# Shaping a minibinder against a bacterial peroxiredoxin

The target was a bacterial thioredoxin-dependent peroxiredoxin.

Target sequence: MLDVGTPAPKFSLPGIPEGTYRLADLKGKFAVLYFYPKDDTPTCTTEACDFRDNWQQIEALGATVWGISADSPEHHVKFRNKFELTFPLLADVDHAVCETFGVWAEKTNYGRTYMGIVRSTFLIDPRGRIAAGWKVARVKGHVAAVVTELERQIAE

Starting binder sequence: GASEEEIKKLVDKFFDKNDKEVIEDLLGDKKKAEELMEKLKKEVVDVFKYGTKKEARNVLFRIGNAIYDAKGIPPDSDEDVEDLLDEVYQ

This is the structural model for those sequences.
């Protein structure tokens, strides 16, 4: 995990809605960047829908949400449409940005070991620094915890 | 633990959420997919009724691995299996 208080790694990624999404575009507001393993799988869908269901509250706080995976922009279009997601999904197809954030690592699920995205969330402050980070072991309650921390950061 | 009726409801919800669409896509035949789903659900219900938590985990991992092998994708998480096990074996 990247240390709190350090600059977030720079990035420039294609995303959906169609466009280029850069760290620099987030300056001046809090941002939630969440990294998830794969579009349209049960747990990743639950997480995305939880962010969708809390999206208006996050926006009312002046913050934004970007989801990041190694799926193609075309898969992101389908995933966003299927579940009516309200926030951008960025396509890190070669997982280079995941690597710079320290979230590309060896995983074991169903007794299988493979390289992949370790489900993680970063709160980025308006100066582009890491304000908080989560290695997400359980999706249940995670988005609520992110909203609570965002509220705490803004109140300071 | 959970009653037989509660186990059946939890297993139905689990497969509907996690595997139903994948199996339908894999078989390309909705009727065949429903038949396979019922067979898999019965196997899981039986291991919840007569087996241990460890045996149930092994059955769910075997099924999940078979589905993922057929589709050629790695599992995204085992959180959904662990949540189901926790609910049944409280």
């Amino acid at each position: 995990m990247l240390d709190v208080g350090t600059p977030a790694p720079k990035f420039s990624l294609p995303g959906i809605p169609e466009g280029t999404y850069r760290l620099a575009d987030l300056k001046g507001k809090f941002a939630v960047l969440y990294f998830y393993p794969k579009d349209d799988t049960p747990t990743c869908t639950t997480e995305a829908c939880d962010f969708r269901d809390n999206w208006q509250q996050i926006e009312a706080l002046g913050a934004t949400v970007w989801g990041i995976s190694a799926d193609s922009p075309e898969h992101h279009v389908k995933f966003r449409n299927k579940f009516e997601l309200t926030f951008p999904l960025l396509a890190d197809v070669d997982h280079a940005v995941c690597e710079t954030f320290g979230v590309w690592a060896e995983k074991t699920n169903y007794g299988r070991t493979y390289m992949g995205i370790v489900r993680s969330t970063f709160l980025i402050d308006p100066r582009g620094r890491i304000a908080a980070g989560w290695k997400v072991a359980r999706v249940k309650g995670h988005v609520a915890a992110v909203v609570t921390e965002l509220e705490r950061q803004i109140a300071e | 633990g959970a009653s037989e009726e509660e186990i059946k409801k939890l297993v139905d919800k689990f497969f509907d959420k996690n595997d139903k669409e994948v199996i339908e896509d894999l078989l390309g035949d909705k009727k065949k997919a429903e038949e396979l789903m019922e067979k898999l659900k019965k196997e899981v219900v039986d291991v919840f009724k007569y087996g241990t938590k460890k045996e149930a985990r092994n059955v769910l991992f075997r099924i999940g691995n078979a589905i993922y092998d057929a589709k050629g994708i790695p599992p995204d998480s085992d959180e959904d299996v662990e949540d189901l096990l926790d609910e049944v074996y409280q």

All structures and binding outcomes described here were computed rather than measured.

## Helix 3 and the following loop

The first mutant, N65E, changed a binder asparagine that hydrogen-bonded to the backbone of target Y110 and lay against target Y110 and R112. It behaved in prediction as a severely compromised binder compared with the starting design, which remained the template. No reliable pose emerged. Glutamate lacks the amide NH₂ that may have supplied that backbone bond.

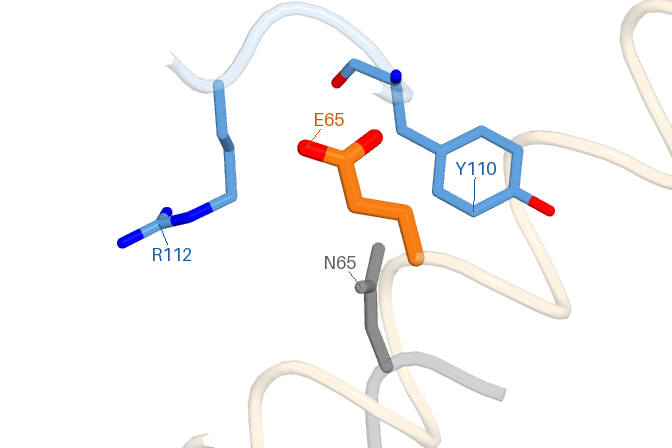
N65E beside target Y110 and R112, with the old side chain gray, the new one orange and target residues blue. These views use one predicted model apiece and draw its polar contacts as dashes; the text follows the consensus of the predictions, so the two can differ.

S77N+D80Y altered a loop serine resting on target T43 and a helix 4 aspartate with no steady partner. In the modelling, the pair appeared to compromise binding greatly. The binder could not be placed with confidence. Either larger side chain might have crowded the interface.

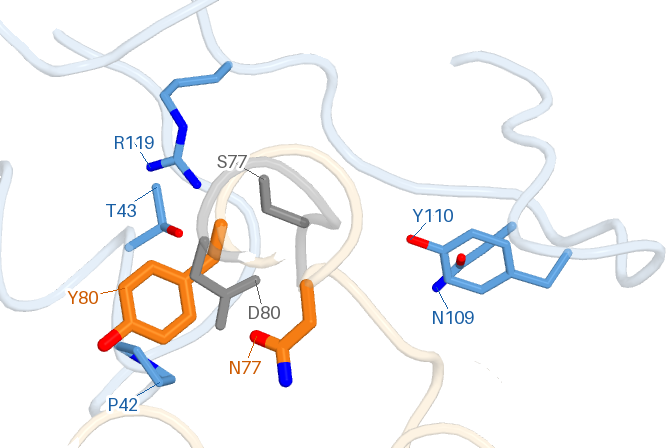
S77N+D80Y with target P42, T43, N109, Y110 and R119.

P74F replaced a loop proline that leaned on target Y114. This sequence was predicted to bind far more loosely, and its pose was uncertain. A bulky aromatic ring may have fitted poorly beside the tyrosine.

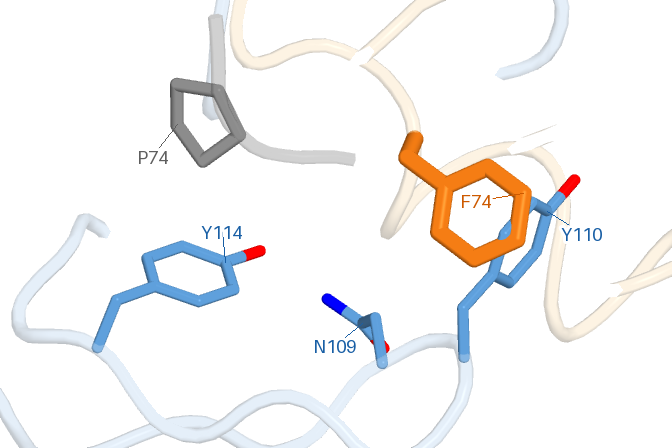
P74F laid onto the earlier design's pose, near target N109, Y110 and Y114.

D69Q+P74H changed the same proline along with the aspartate that formed a salt bridge with target R112. The modelled interface was plausibly less stable, with no dependable geometry. Either the lost charge or the new ring could have been responsible.

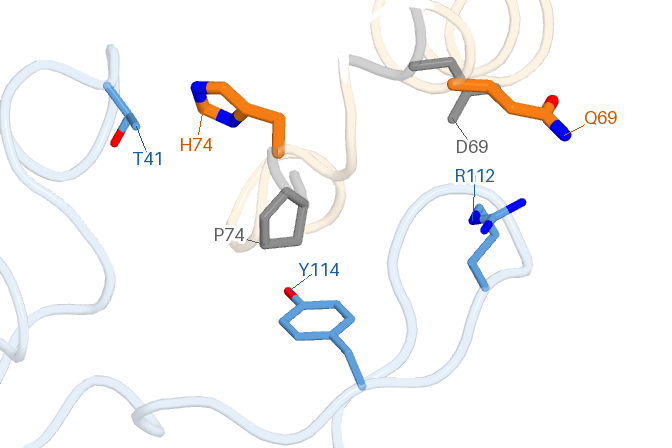
D69Q+P74H with target T41, R112 and Y114.

## Helices 4 and 1

D78E lengthened a helix 4 side chain that sat against target N109 and Y110. Incorporating it was predicted to boost affinity greatly, and this mutant became the template. Binder E78 touched target Y110 and hydrogen-bonded to its backbone, while binder E79 gained a bond to the backbone of target K140. The extra methylene probably helped both acids settle into hydrogen-bonding positions in this version of the binder.

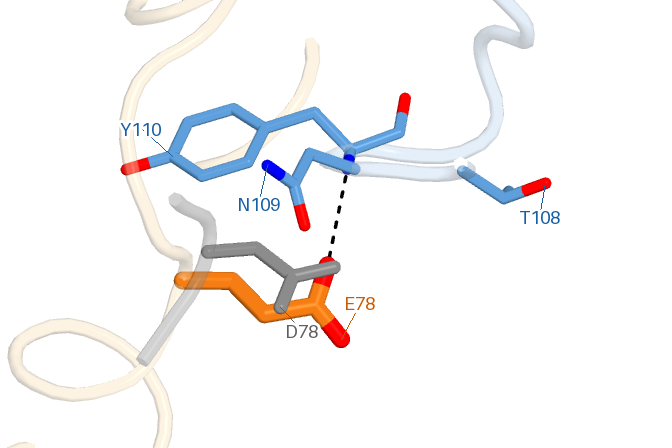
D78E with target T108, N109 and Y110.

In helix 1, N18G+E21F changed an asparagine touching target P42 and a glutamate that paired with target K82, though it also lay near the like charge of target D40. The variant behaved computationally as a much poorer binder and had no trustworthy pose. Losing the packing and salt bridge, or loosening the helix with glycine, may have outweighed any relief from repulsion.

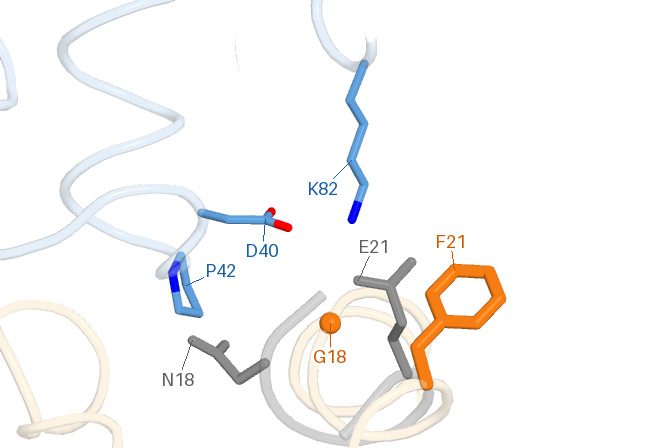
N18G+E21F laid onto the earlier design's pose, near target D40, P42 and K82.

D19F replaced a helix 1 aspartate with no consistent target contact. In the calculations it appeared to boost binding, and it joined the template. The phenylalanine had no steady contact either, but binder K17 now met target P42, and binder E78 met target N109. Any benefit was presumably indirect, perhaps through the seating of helix 1.

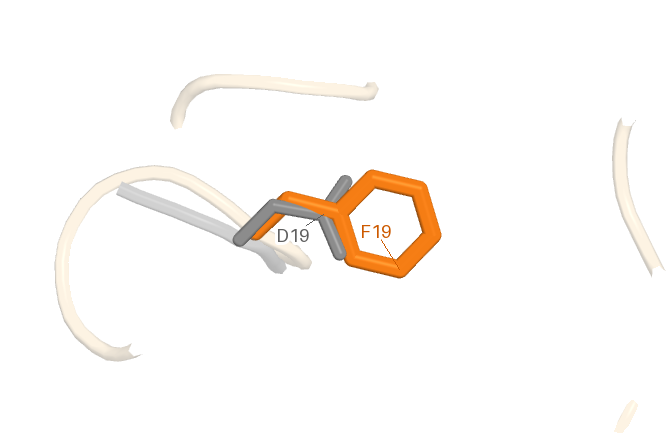
D19F, with no target residue close enough to be drawn.

E79K+V81S changed a valine lying against target Y110 and a glutamate that formed a salt bridge with target R138 and bonded to the backbone of target V139 and K140. The sequence was expected to bind much more loosely. No clear pose was found. Lysine would face a like charge and could not accept those hydrogen bonds, while serine would offer less nonpolar surface, so either may have hurt.

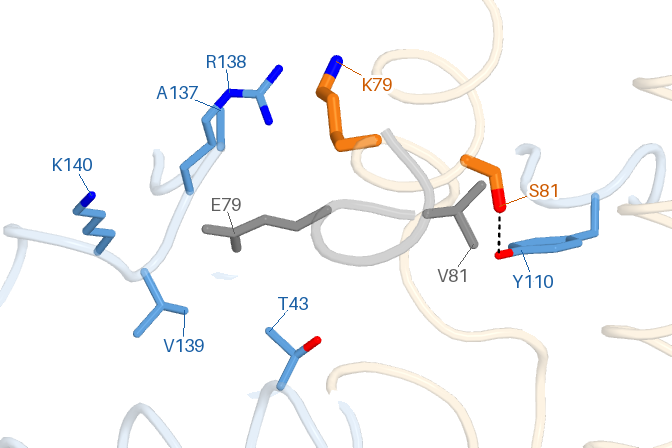
E79K+V81S with target Y110, R138, V139 and K140.

## The helix 3 face against target Y110

F61M replaced a phenylalanine that lay against target Y110. The computed interface was plausibly far less stable. Methionine still reached the tyrosine, as binder F19 now did, but binder N65 lost contact with target R112, and the backbone of binder S77 lost its bond to target Y110. A flat, rigid ring probably positioned the tyrosine better than a flexible chain could.

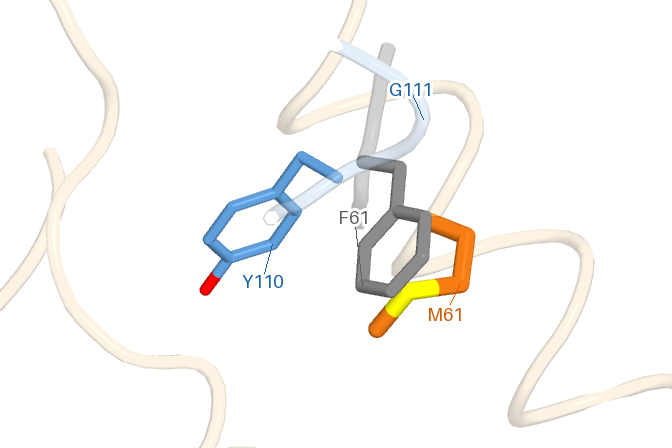
F61M with target Y110 and G111.

N65D returned to the asparagine that bonded to the backbone of target Y110 and touched target R112. Incorporating it was expected to reduce affinity sharply, and the pose was unresolved. Aspartate has nearly the same shape, so this pointed to the lost donor or the added charge, rather than length, as the problem with acids here.

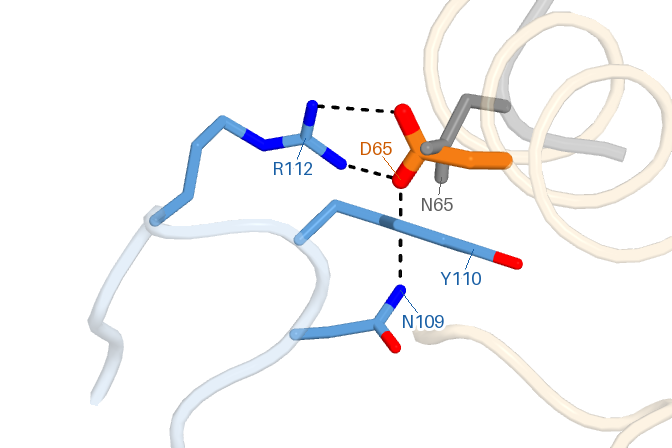
N65D with target N109, Y110 and R112.

F61H+N65F changed both of these partners of target Y110. The variant behaved in prediction as a greatly weakened binder. Histidine still touched target Y110 and phenylalanine touched target R112, but the backbone hydrogen bond vanished, and binder Y68 lost contact with the tyrosine. Simple contact apparently could not replace the original chemistry.

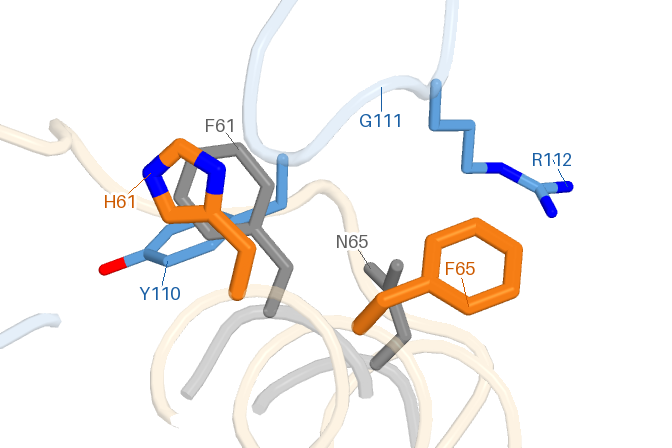
F61H+N65F with target Y110, G111 and R112.

## The loop and the start of helix 4

P75M+E78D+D80P+V81L changed four binder residues. P75 had touched target N109, Y110 and Y114, and E78 had touched the first two and bonded to the backbone of target Y110. Binder V81 had also met that tyrosine, while D80 had no steady partner. In the modelling, the set appeared to boost binding and became the template.

Binder M75 made backbone bonds to target N109 and Y114 and, like L81, rested on target Y110. Binder D78 kept the bond to that tyrosine's backbone and bonded through its own backbone to target N109, so glutamate was apparently dispensable in this setting. Binder P80 only grazed target T43.

Elsewhere, binder F61 gained contact with target G111, and binder D76 reached target C44 and bonded to its backbone while giving up a bond to target T43. Binder Y68 and S77 lost interactions with target Y110. Replacing proline 75 freed a backbone NH, which may have helped, but no single mutation could be credited.

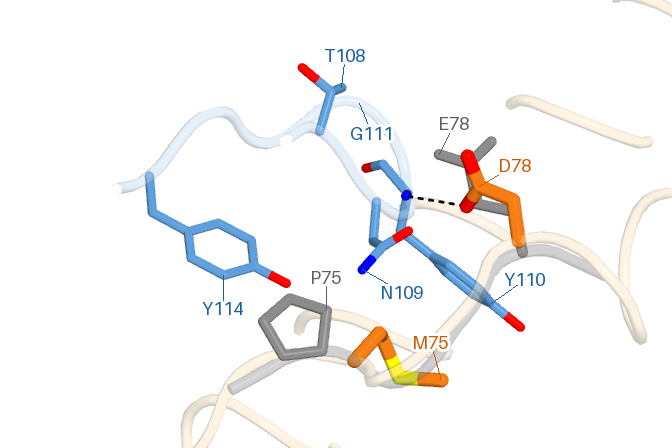
P75M+E78D with target N109, Y110, G111 and Y114.

P74N+M75V changed the proline on target Y114 and the methionine engaging target N109, Y110 and Y114. This sequence was predicted to bind more tightly and became the template. Asparagine still touched target Y114. Valine kept the backbone bond to target N109 and the contact with Y110, but lost the bond to Y114. These contacts did not explain the gain.

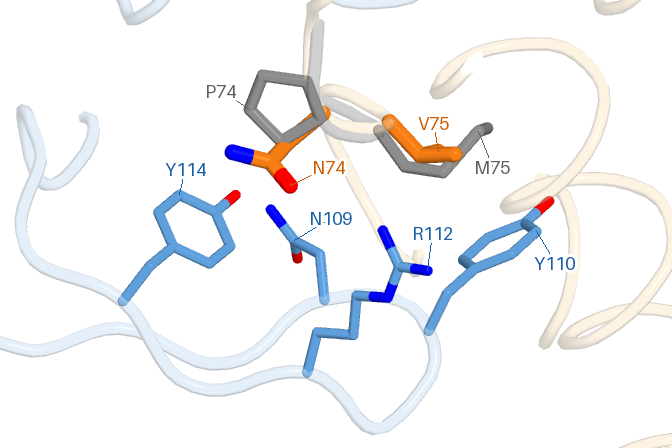
P74N+M75V with target N109, Y110, R112 and Y114.

I73K+D78E+E79Q+L81V altered an isoleucine brushing target K38 and T41, the aspartate bonded to target N109 and Y110, the glutamate paired with target R138, and the leucine on target Y110. The modelled interface was plausibly much less stable, and no pose could be trusted. Neutralizing binder E79 was one possible cause. D78E, favorable earlier, did not rescue this combination.

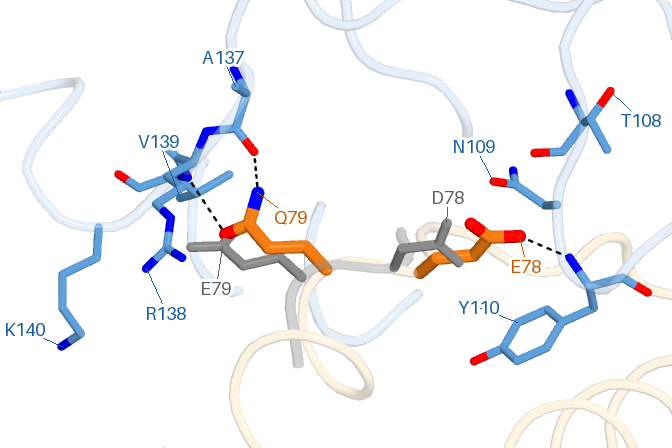
D78E+E79Q with target N109, Y110, R138, V139 and K140.

N65E+N74D+D76E+D78E changed binder residues contacting target N109, Y110, R112 and Y114, together with binder D76, which hydrogen-bonded to target T41, T43, C44 and R119. Incorporating the set was predicted to reduce affinity greatly, and the binder's placement was uncertain. N65E had already been damaging alone, and a longer acid at position 76 may also have disturbed its closely fitted bonds.

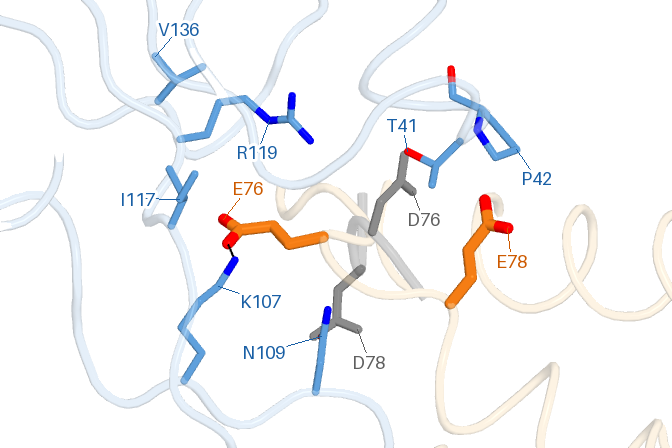
D76E+D78E with target T41, P42, N109 and R119.

## Close packing near target T43 and Y110

F14L+S77M replaced a phenylalanine that skimmed target Y110 and the serine against target T43. The variant behaved computationally as a badly compromised binder, without a settled pose. As with S77N, a larger residue may have lacked room, although neither mutation was tested alone.

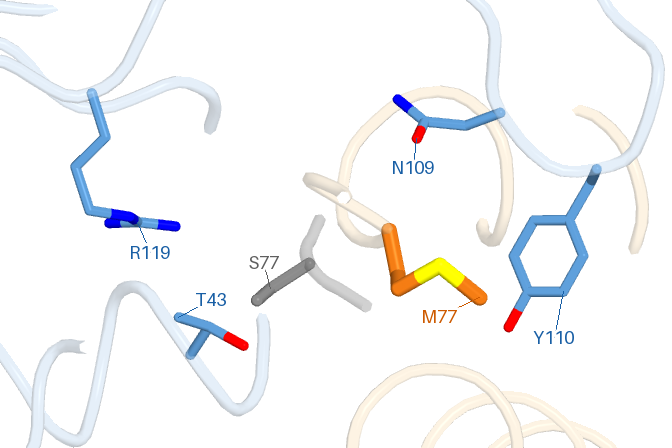
S77M with target T43, N109, Y110 and R119.

F61L removed the ring lying against target Y110 and G111. In the calculations it appeared to compromise binding severely. Leucine retained only the tyrosine contact, and binder D76 lost its backbone bond to target R119. New contacts from binder K17, N74 and D76 to target P42, R112 and P37, respectively, did not compensate. As with methionine, hydrophobicity alone seemed insufficient.

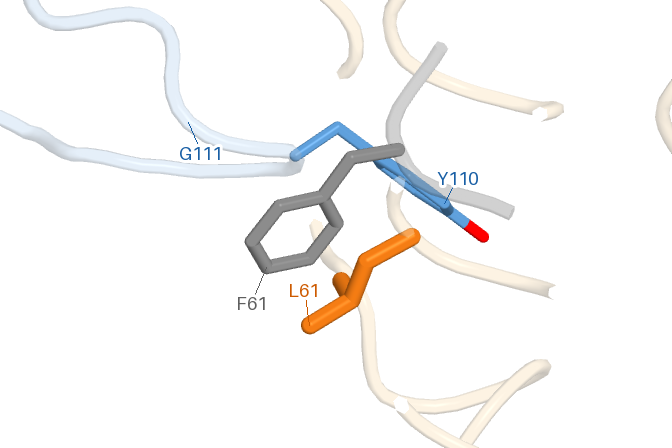
F61L with target Y110 and G111.

G64I added a branched side chain to a helix 3 glycine that lightly touched target Y110. The sequence was predicted to bind far more loosely and gave no credible pose. The glycine had probably left space that the tyrosine needed.

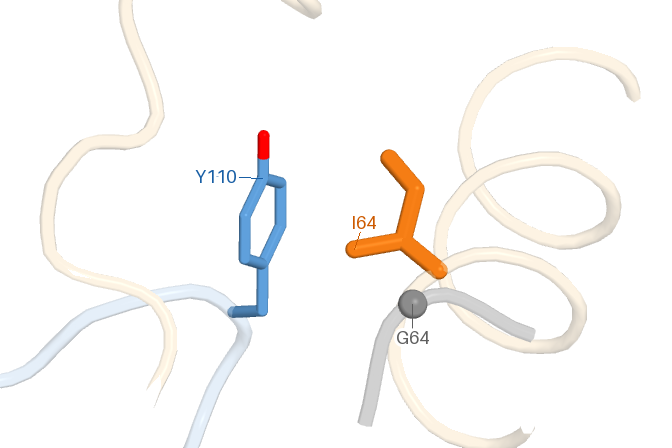
G64I with target Y110.

## The whole interface

The best design was the template reached with P74N+M75V, predicted to bind far better than the starting binder. It carried D19F+P74N+P75V+D80P+V81L, with position 78 back at aspartate.

Final binder sequence: GASEEEIKKLVDKFFDKNFKEVIEDLLGDKKKAEELMEKLKKEVVDVFKYGTKKEARNVLFRIGNAIYDAKGINVDSDEPLEDLLDEVYQ

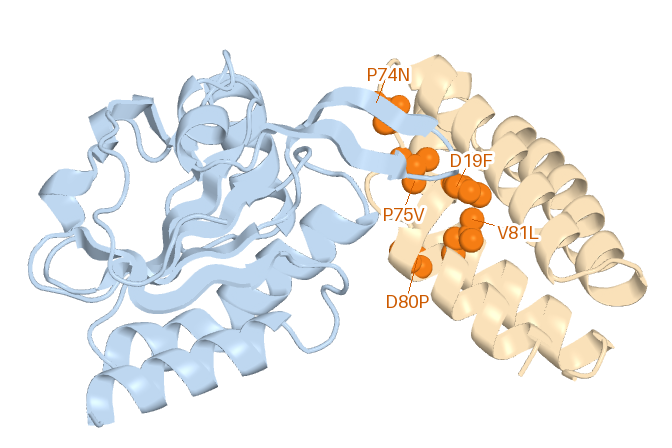
The final complex, with the target pale blue, the binder pale orange and side chains that differ from the start as orange spheres.

The predictions favored a binder that enclosed target Y110, using phenylalanine at 61, glycine at 64, a hydrogen-bonding asparagine at 65 and nonpolar side chains at 75 and 81. Either acid could serve at 78, depending on its neighbors. Phenylalanine at 19 was preferred despite having no steady target contact.

The favored designs also kept binder D76 against target T41, T43 and C44, with a small serine beside it at 77. Their acids met the target's basic residues: binder E79 and D83 paired with target R138, binder D69 with target R112, and binder E21 with target K82. None of these binder positions was mutated alone, so their individual importance remained an inference.

The predictions argued against acids at 65, methionine or leucine at 61, bulk at 64 and phenylalanine at 74. Less directly, they also discouraged enlarging 76 or 77 and removing the negative charge at 79.